Student: A phenylalanine sits on a strand near the end of our target, an ABM domain-containing protein from a Candidatus Dormibacteraeota bacterium. How does the 69-residue minibinder meet it?
The target sequence is: MGMPEFARLSTFDVAPDRTDDAVAFFNRTDLRDVAEAGGFRRGFWLLDRATGKGAELVIFESKTALDSAEGEEADARSHAAEAGVKLSAEQFYEVVAEGRPSGEPTPAR
The starting binder is: SLEEVIRGMLASLRAEAERRGDKKLMGLVEQLQTLLENAVEDPQNVEMVLSSIYKQAEAAMKKVAAENQ

Structure prediction before any mutation:
Amino acid sequence: MGMPEFARLSTFDVAPDRTDDAVAFFNRTDLRDVAEAGGFRRGFWLLDRATGKGAELVIFESKTALDSAEGEEADARSHAAEAGVKLSAEQFYEVVAEGRPSGEPTPAR
Amino acid sequence: SLEEVIRGMLASLRAEAERRGDKKLMGLVEQLQTLLENAVEDPQNVEMVLSSIYKQAEAAMKKVAAENQ
Repeated sequence: MGMPEFARLSTFDVAPDRTDDAVAFFNRTDLRDVAEAGGFRRGFWLLDRATGKGAELVIFESKTALDSAEGEEADARSHAAEAGVKLSAEQFYEVVAEGRPSGEPTPAR
Repeated sequence: SLEEVIRGMLASLRAEAERRGDKKLMGLVEQLQTLLENAVEDPQNVEMVLSSIYKQAEAAMKKVAAENQ
């Protein structure tokens, strides 16, 4: 089972006076829905509060798992709009490397 | 083309959202429309972005159809 992990990177904007609503949405609703999707591995919700610009990076165990989960994003996307999160773009990537804290032994790959 | 199919699906969903006064559905349609417009401007990843938009629109249409039963 050596299929590479696959990522969706979504960029968004939040009005500066709505950032608390957006963060609450990310921590409660979006995280819950994404974590329930089959094959979800990890995710990062990123926000520059001064500009309201942000990104969501979600990583799945495979491209197939990510593709299968995409229809399920519709409900999260409707709740994102209510929380003031306006998607601007999204892109997909194979995960080709991941960093770890220094001091770990070089693993056998 | 897949883009033309998606535009038809979004038009149908928009009409339904307007008929129902469904703000959540309208919000979804607007998010998908924005992603569609930006996907056309970025050809490097367009096929996966269009597939994602299609699947979200399809899920919304199935939910609407079930609610109309």

Tutor: The binder's second and third helices lie across that strand, which includes the target's Phe92, and a neighboring helix rich in acidic residues. Every structure and binding outcome here is a computational estimate, with nothing measured. Each mutant is compared with the baseline, the best design so far.

Student: Up, down or flat: predicted binding after Q31R and V49A?

Tutor: Far down. In the baseline, the binder's Gln31, on helix 2, hydrogen-bonds to the backbone of the target's Val85 and Leu87, while Val49, on helix 3, rests against Phe92. The mutant cannot be placed reliably on the target. Arginine may be too long for those backbone bonds, and alanine too short to reach the ring, but either change could be responsible.

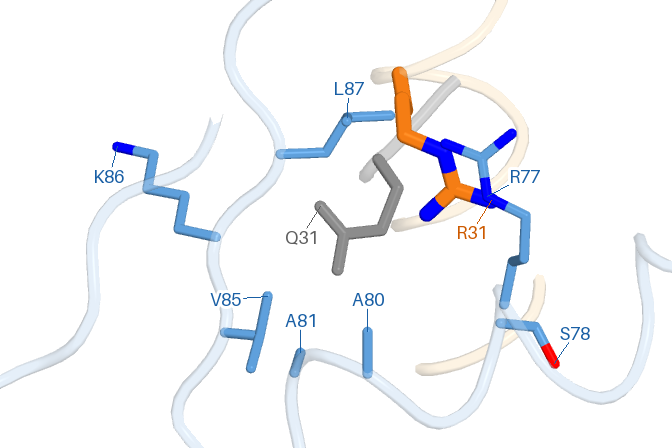
Q31R near the target's Val85, Lys86 and Leu87, with the old side chain gray, the new one orange and target residues blue. These views use one predicted model apiece and draw its polar contacts as dashes; the text follows the consensus of the predictions, so the two can differ.

Student: Is the N45R mutant predicted to bind less or more avidly?

Tutor: Less avidly. The binder's Asn45, in the loop before helix 3, lies against the target's Gln91 and hydrogen-bonds to the backbone of Phe92. Arginine loses that bond and only grazes Gln91, which suggests that a short amide fits this strand better.

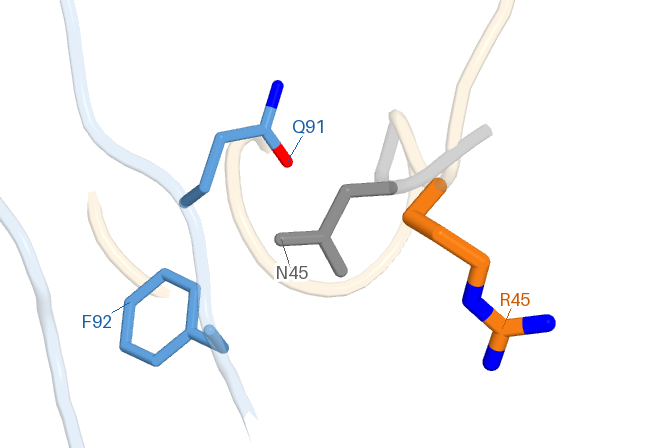
N45R beside the target's Gln91 and Phe92.

Student: Is modelled binding better after K24Y and P43G, or not?

Tutor: Better, yes. On binder helix 2, Lys24 touches only the target's Glu82, whereas tyrosine spreads over Ser78, His79 and Glu82 and hydrogen-bonds to the last. The binder's Lys23 gains a salt bridge to Glu82, though Asn45 slips off Gln91. Loop position 43 has no lasting contact either way. The ring's broader coverage is a plausible cause, but the changes come together, and both enter the baseline.

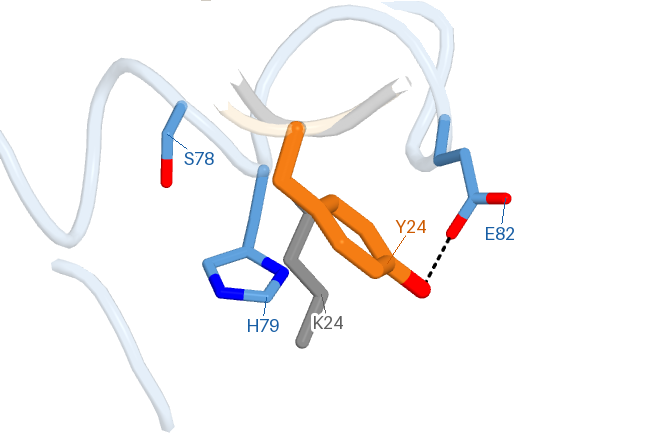
K24Y with the target's Ser78, His79 and Glu82.

Student: Sort K23R with K55R by prediction: stronger binder, weaker binder or no change.

Tutor: No real change, so the baseline stays. Arg23 keeps the binder's salt bridge to the target's Glu82. On helix 3, Arg55 bonds to the target's Asp67 backbone and lies against Glu70, as lysine does, adding some contact with Asp67. Either long, positive side chain seems to suit these acidic surroundings.

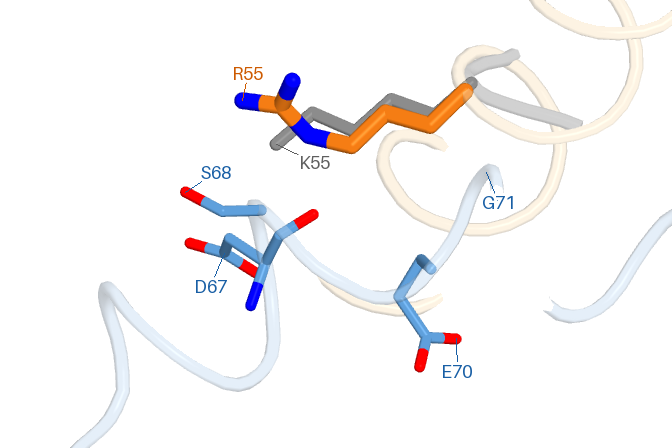
K55R near the target's Asp67 and Glu70.

Student: Could V49I weaken the modelled interaction?

Tutor: Yes, it likely does. In this baseline the binder's Val49 touches the target's Glu90, Gln91 and Phe92. Isoleucine keeps Glu90 and Phe92 but loses Gln91. The space may be too snug for an extra carbon.

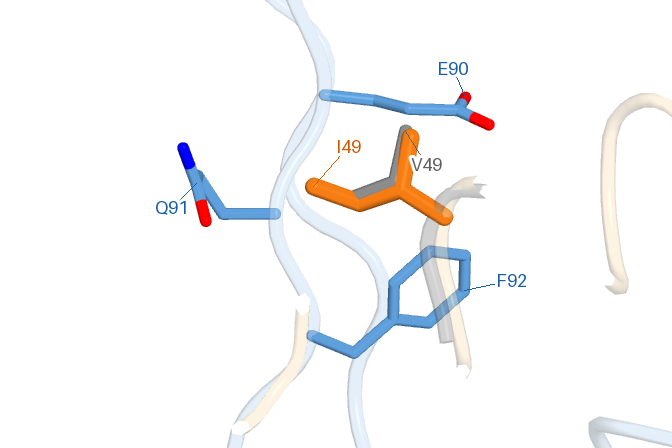
V49I against the target's Glu90, Gln91 and Phe92.

Student: Does predicted binding go up, go down or stay flat after D42N?

Tutor: Up, and Asn42 joins the baseline. Neither residue at this end of binder helix 2 stays in touch with the target. Elsewhere, the binder's Asn38 trades its bond to the target's Ser88 backbone for contact with Ala89, and Val49 leaves Glu90. Those shifts don't explain the gain, though shedding a negative charge may help against an acidic target.

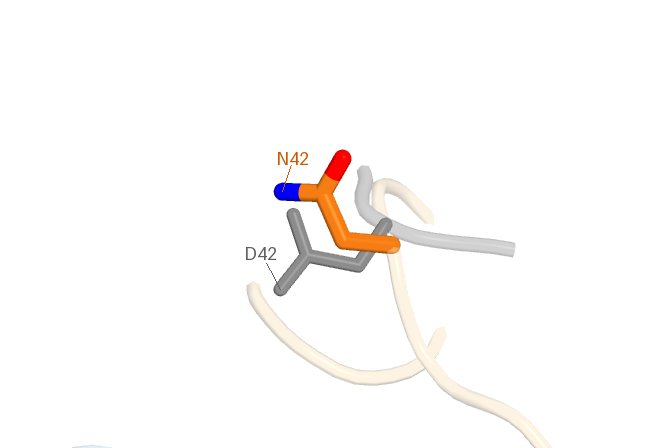
D42N, with no target residue near enough to draw.

Student: With Y24K and L28N, should the model bind less or more avidly?

Tutor: Far less avidly. Lys24 forms a salt bridge to the target's Glu82 but gives up Ser78 and His79, and the binder's Lys23 loses its own bridge. Leu28, on binder helix 2, covers the target's Ala74, Arg77 and Ser78; asparagine reaches only Ser78. The binder's Gln31 also loses its bond to Val85. Stripping nonpolar cover from the target helix probably costs more than the new bridge repays, though I can't divide the loss between the changes.

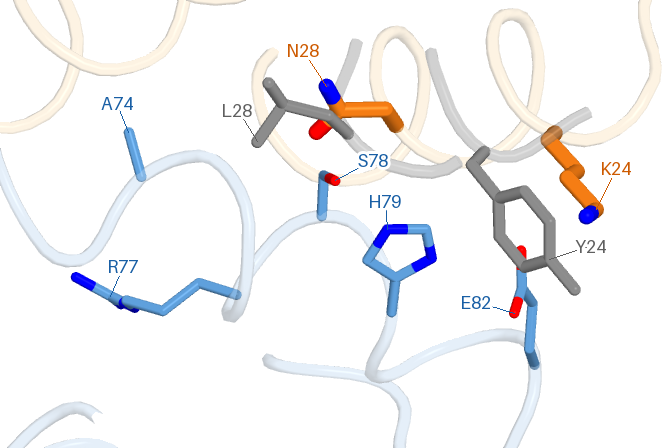
Y24K and L28N facing the target's Ala74, Arg77, Ser78, His79 and Glu82.

Student: Do G8E and V46K improve predicted binding, or not?

Tutor: They don't; it is about the same, and neither is kept. Binder position 8 is on helix 1 and position 46 on helix 3. Neither engages the target before or after, which may be why both accept a charge.

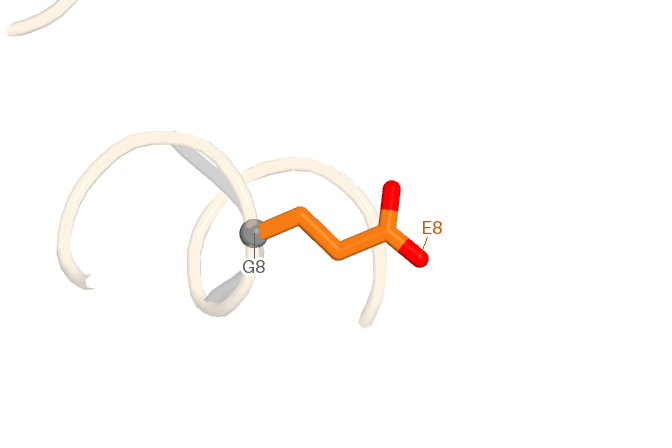
G8E, with no target residue close enough to show.

Student: Which predicted bin takes I6V with V46K: stronger, weaker or no change?

Tutor: Stronger, and both are carried forward. Val6, on binder helix 1, is away from the interface like the isoleucine it replaces, and so is Lys46. Yet the binder's Gln44 now lies against the target's Gln91, and Asn45 hydrogen-bonds to it, so the loop may settle differently. Since V46K brings no gain alongside G8E, I6V may matter, but it isn't tested alone.

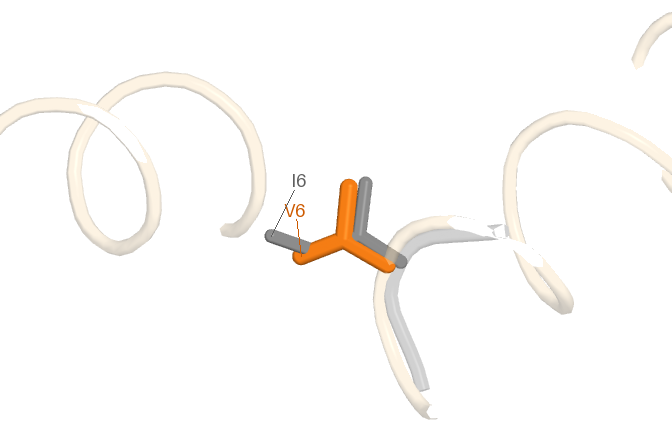
I6V, with no target residue within drawing range.

Student: Might L35A with V49I loosen the predicted hold on the target?

Tutor: Yes, greatly. Leu35, on binder helix 2, lies across the target's Leu87, Ala89 and Glu90, while alanine merely brushes Leu87 and Glu90. Ile49 still meets Phe92, but the binder loop's new contacts with Gln91 go. V49I is already unfavorable in an earlier baseline, and removing leucine's bulk from the strand probably adds to the damage.

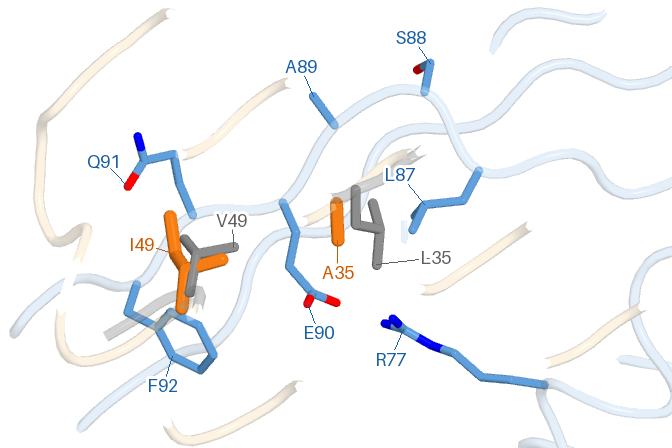
L35A and V49I along the target's strand from Leu87 to Phe92, with Arg77 nearby.

Student: Up, down or flat for computed binding after Q56M and K63R?

Tutor: Down. Gln56, on binder helix 3, contacts the target's Glu73, Ala74 and Arg77 and hydrogen-bonds to Arg77. Methionine has similar reach but no amide, and loses both that bond and Glu73. The binder's Asn45 also loses its bond to Gln91. Binder position 63, farther along helix 3, only skims the target's Asp75 as lysine or arginine.

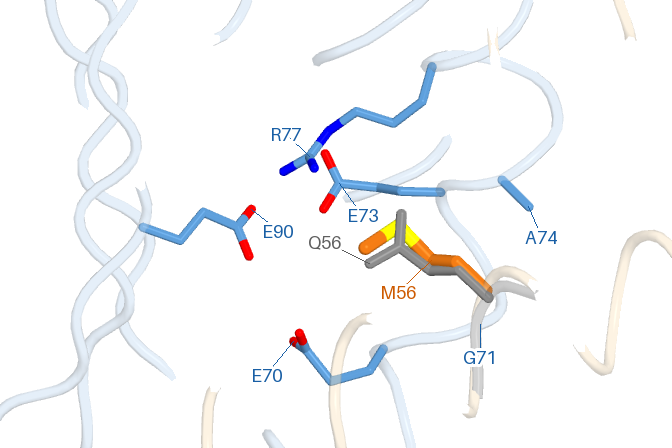
Q56M beside the target's Glu73, Ala74 and Arg77.

Student: And does K63R alone bind less or more avidly in the prediction?

Tutor: About equally avidly, so the binder keeps Lys63. Either side chain makes only glancing contact with the target's Asp75. That points to Q56M as the cause of the previous drop, probably through the lost polar contacts.

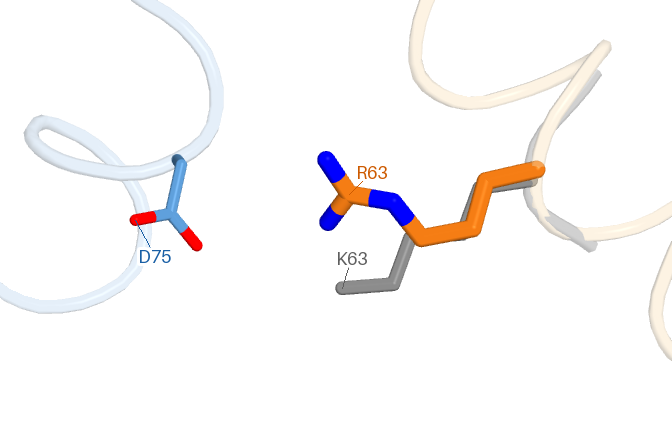
K63R near the target's Asp75.

Student: Is expected binding better after K23S and S52V, or not?

Tutor: It's much worse. In the baseline, the binder's Lys23 pairs with the target's Glu82, and Ser52, on helix 3, hydrogen-bonds to Glu70 and Glu90 while touching Phe92. The mutant has no trustworthy bound arrangement to inspect. Serine at 23 cannot form a salt bridge, and valine at 52 has no hydroxyl for the glutamates, but this pair alone can't show which matters.

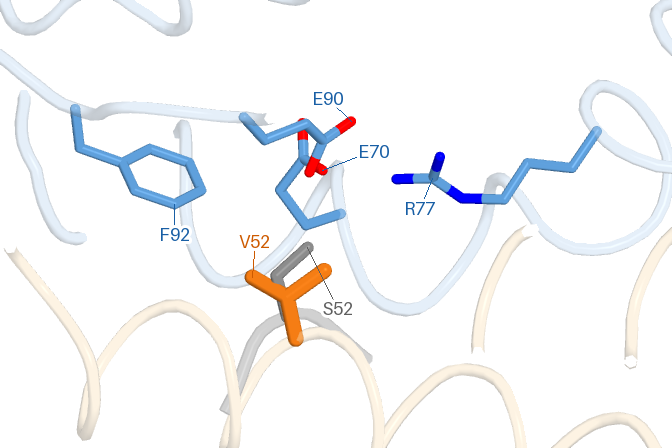
S52V among the target's Glu70, Arg77, Glu90 and Phe92.

Student: Sort S52W: predicted stronger, weaker or no change?

Tutor: Much weaker. Tryptophan touches the target's Arg8, Glu70, Glu90 and Phe92, but serine's hydrogen bonds to the glutamates disappear. On binder helix 2, Leu28 loses Ala74, Gln31 loses its bond to Leu87, and Asn38 loses Ala89. The large ring seems to shift the whole binder, so added contact at one position need not help.

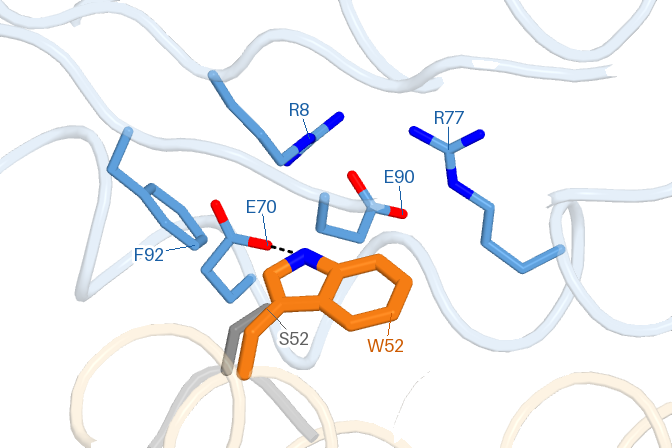
S52W with the target's Arg8, Glu70, Glu90 and Phe92.

Student: Could Y24F weaken the computed interaction?

Tutor: Unlikely; it should stay similar, and tyrosine remains in the baseline. The binder's Phe24 covers the same target residues, Ser78, His79 and Glu82, without the hydrogen bond to Glu82. That suggests the ring matters more than its hydroxyl.

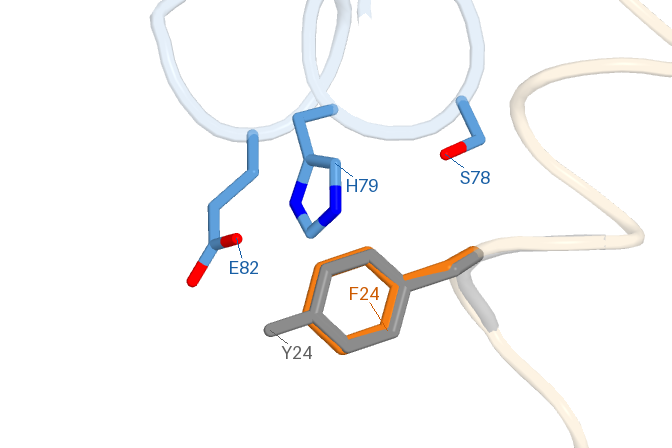
Y24F against the target's Ser78, His79 and Glu82.

Student: Up, down or flat: modelled binding after Y24F with S52D?

Tutor: Sharply down. Phe24 keeps the ring's contacts and is neutral alone, which implicates Asp52. In place of a hydroxyl bonding to the target's Glu70 and Glu90, the binder now puts a negative charge beside both. Repulsion probably outweighs the new salt bridges, from Asp52 to the target's Arg77 and from the binder's Lys55 to Glu70.

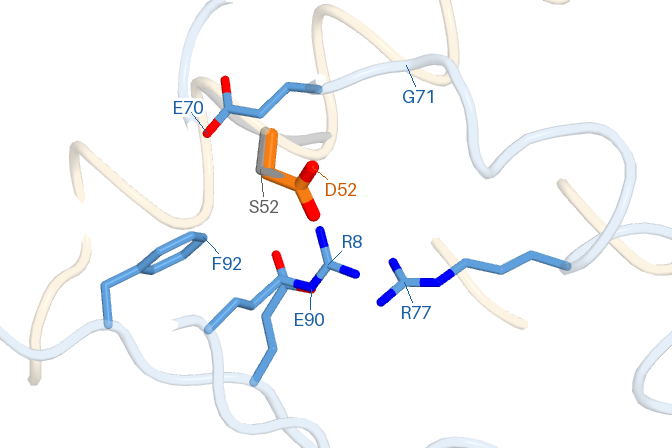
S52D near the target's Glu70, Arg77 and Glu90.

Student: Is the mutant with L28V and Q31L expected to bind less or more avidly?

Tutor: Much less avidly. The binder's shorter Val28 keeps the target's Ser78 but loses Ala74 and Arg77. Leu31 touches Arg77 and Leu87, but its side chain cannot make glutamine's bonds to the strand backbone. The binder's Leu35 also comes off Leu87. Lost reach and lost hydrogen bonding could both contribute.

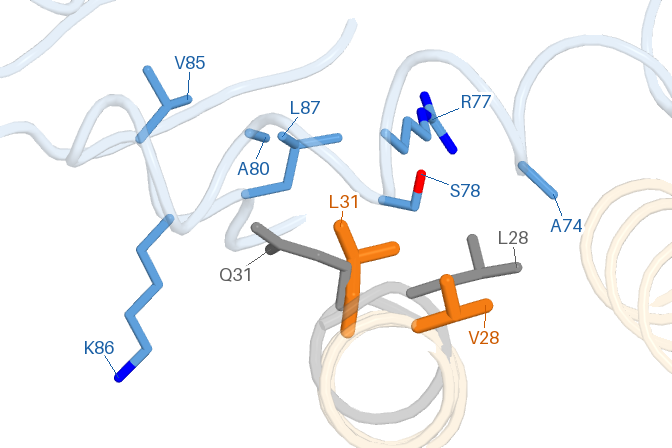
Q31L and L28V near the target's Ala74, Arg77, Ser78, Val85 and Leu87.

Student: Do L28F and K55E make predicted binding better, or not?

Tutor: They make it far worse, and no dependable complex emerges. A rigid ring may not fit where the binder's Leu28 meets the target's Ala74, Arg77 and Ser78. Glutamate at 55 cannot donate lysine's bond to the Asp67 backbone and would bring like charge toward Glu70. Either could be enough.

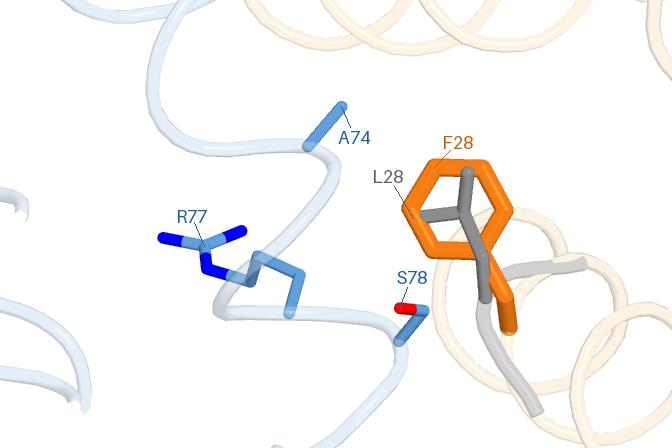
L28F beside the target's Ala74, Arg77 and Ser78.

Student: Where does the prediction put K23I with Q44T: stronger, weaker or no change?

Tutor: Essentially no change, and neither is kept. Ile23 gives up the binder's salt bridge to the target's Glu82. In the binder loop, Gln44 lies against Gln91 and bonds to it through the backbone, whereas threonine hardly reaches it. These contacts seem dispensable, which hints that S52V, rather than K23S, drives that earlier pair's large drop.

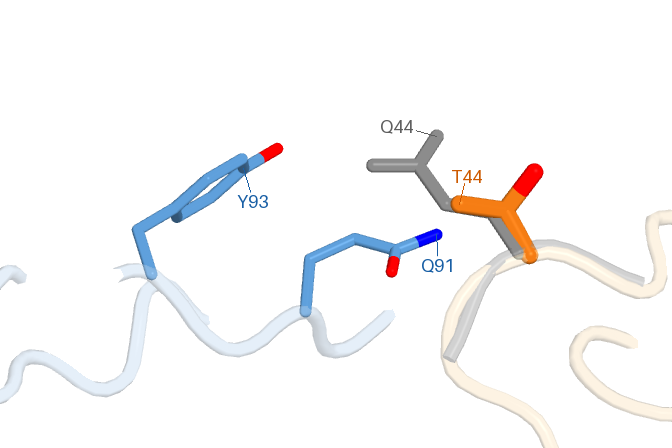
Q44T near the target's Gln91 and Tyr93.

Student: Which design comes out best?

Tutor: The baseline carrying I6V, K24Y, D42N, P43G and V46K. It is predicted to bind far better than the start, with a confidently modelled interface, although Tyr24 is the only changed residue in steady contact with the target.
Its sequence is: SLEEVVRGMLASLRAEAERRGDKYLMGLVEQLQTLLENAVENGQNKEMVLSSIYKQAEAAMKKVAAENQ

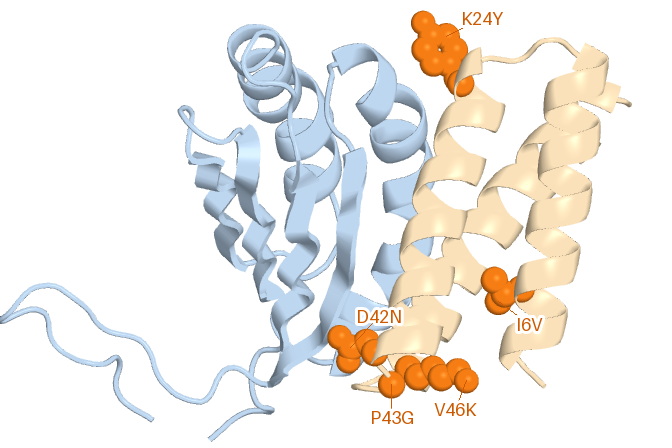
The final complex, with the target pale blue, the binder pale orange and side chains that differ from the start as orange spheres.

Student: So what does this target want from a binder?

Tutor: The predictions favor a small, uncharged hydrogen-bond donor at binder position 52, where serine links the target's Glu70 and Glu90. Along the target helix, they favor an aromatic ring at binder position 24, leucine at 28 and glutamine at 56, with lysine or arginine at 55 near Asp67 and Glu70.

Along the target strand, they favor the binder's Gln31 and Asn45 for backbone hydrogen bonds, Leu35 for nonpolar cover and Val49 against Phe92. The evidence for 28, 31, 35 and 55 comes only from paired changes, so it is less certain. The binder's Met48 also lies on Phe92 but is never varied. Binder positions 23 and 44 look tolerant, 63 takes either lysine or arginine, and 42 does better as asparagine than aspartate.

The predictions argue against bulk or negative charge at 52, arginine at 45, isoleucine at 49, and giving up the hydrogen-bonding side chains at 31, 52 and 56 for nonpolar ones.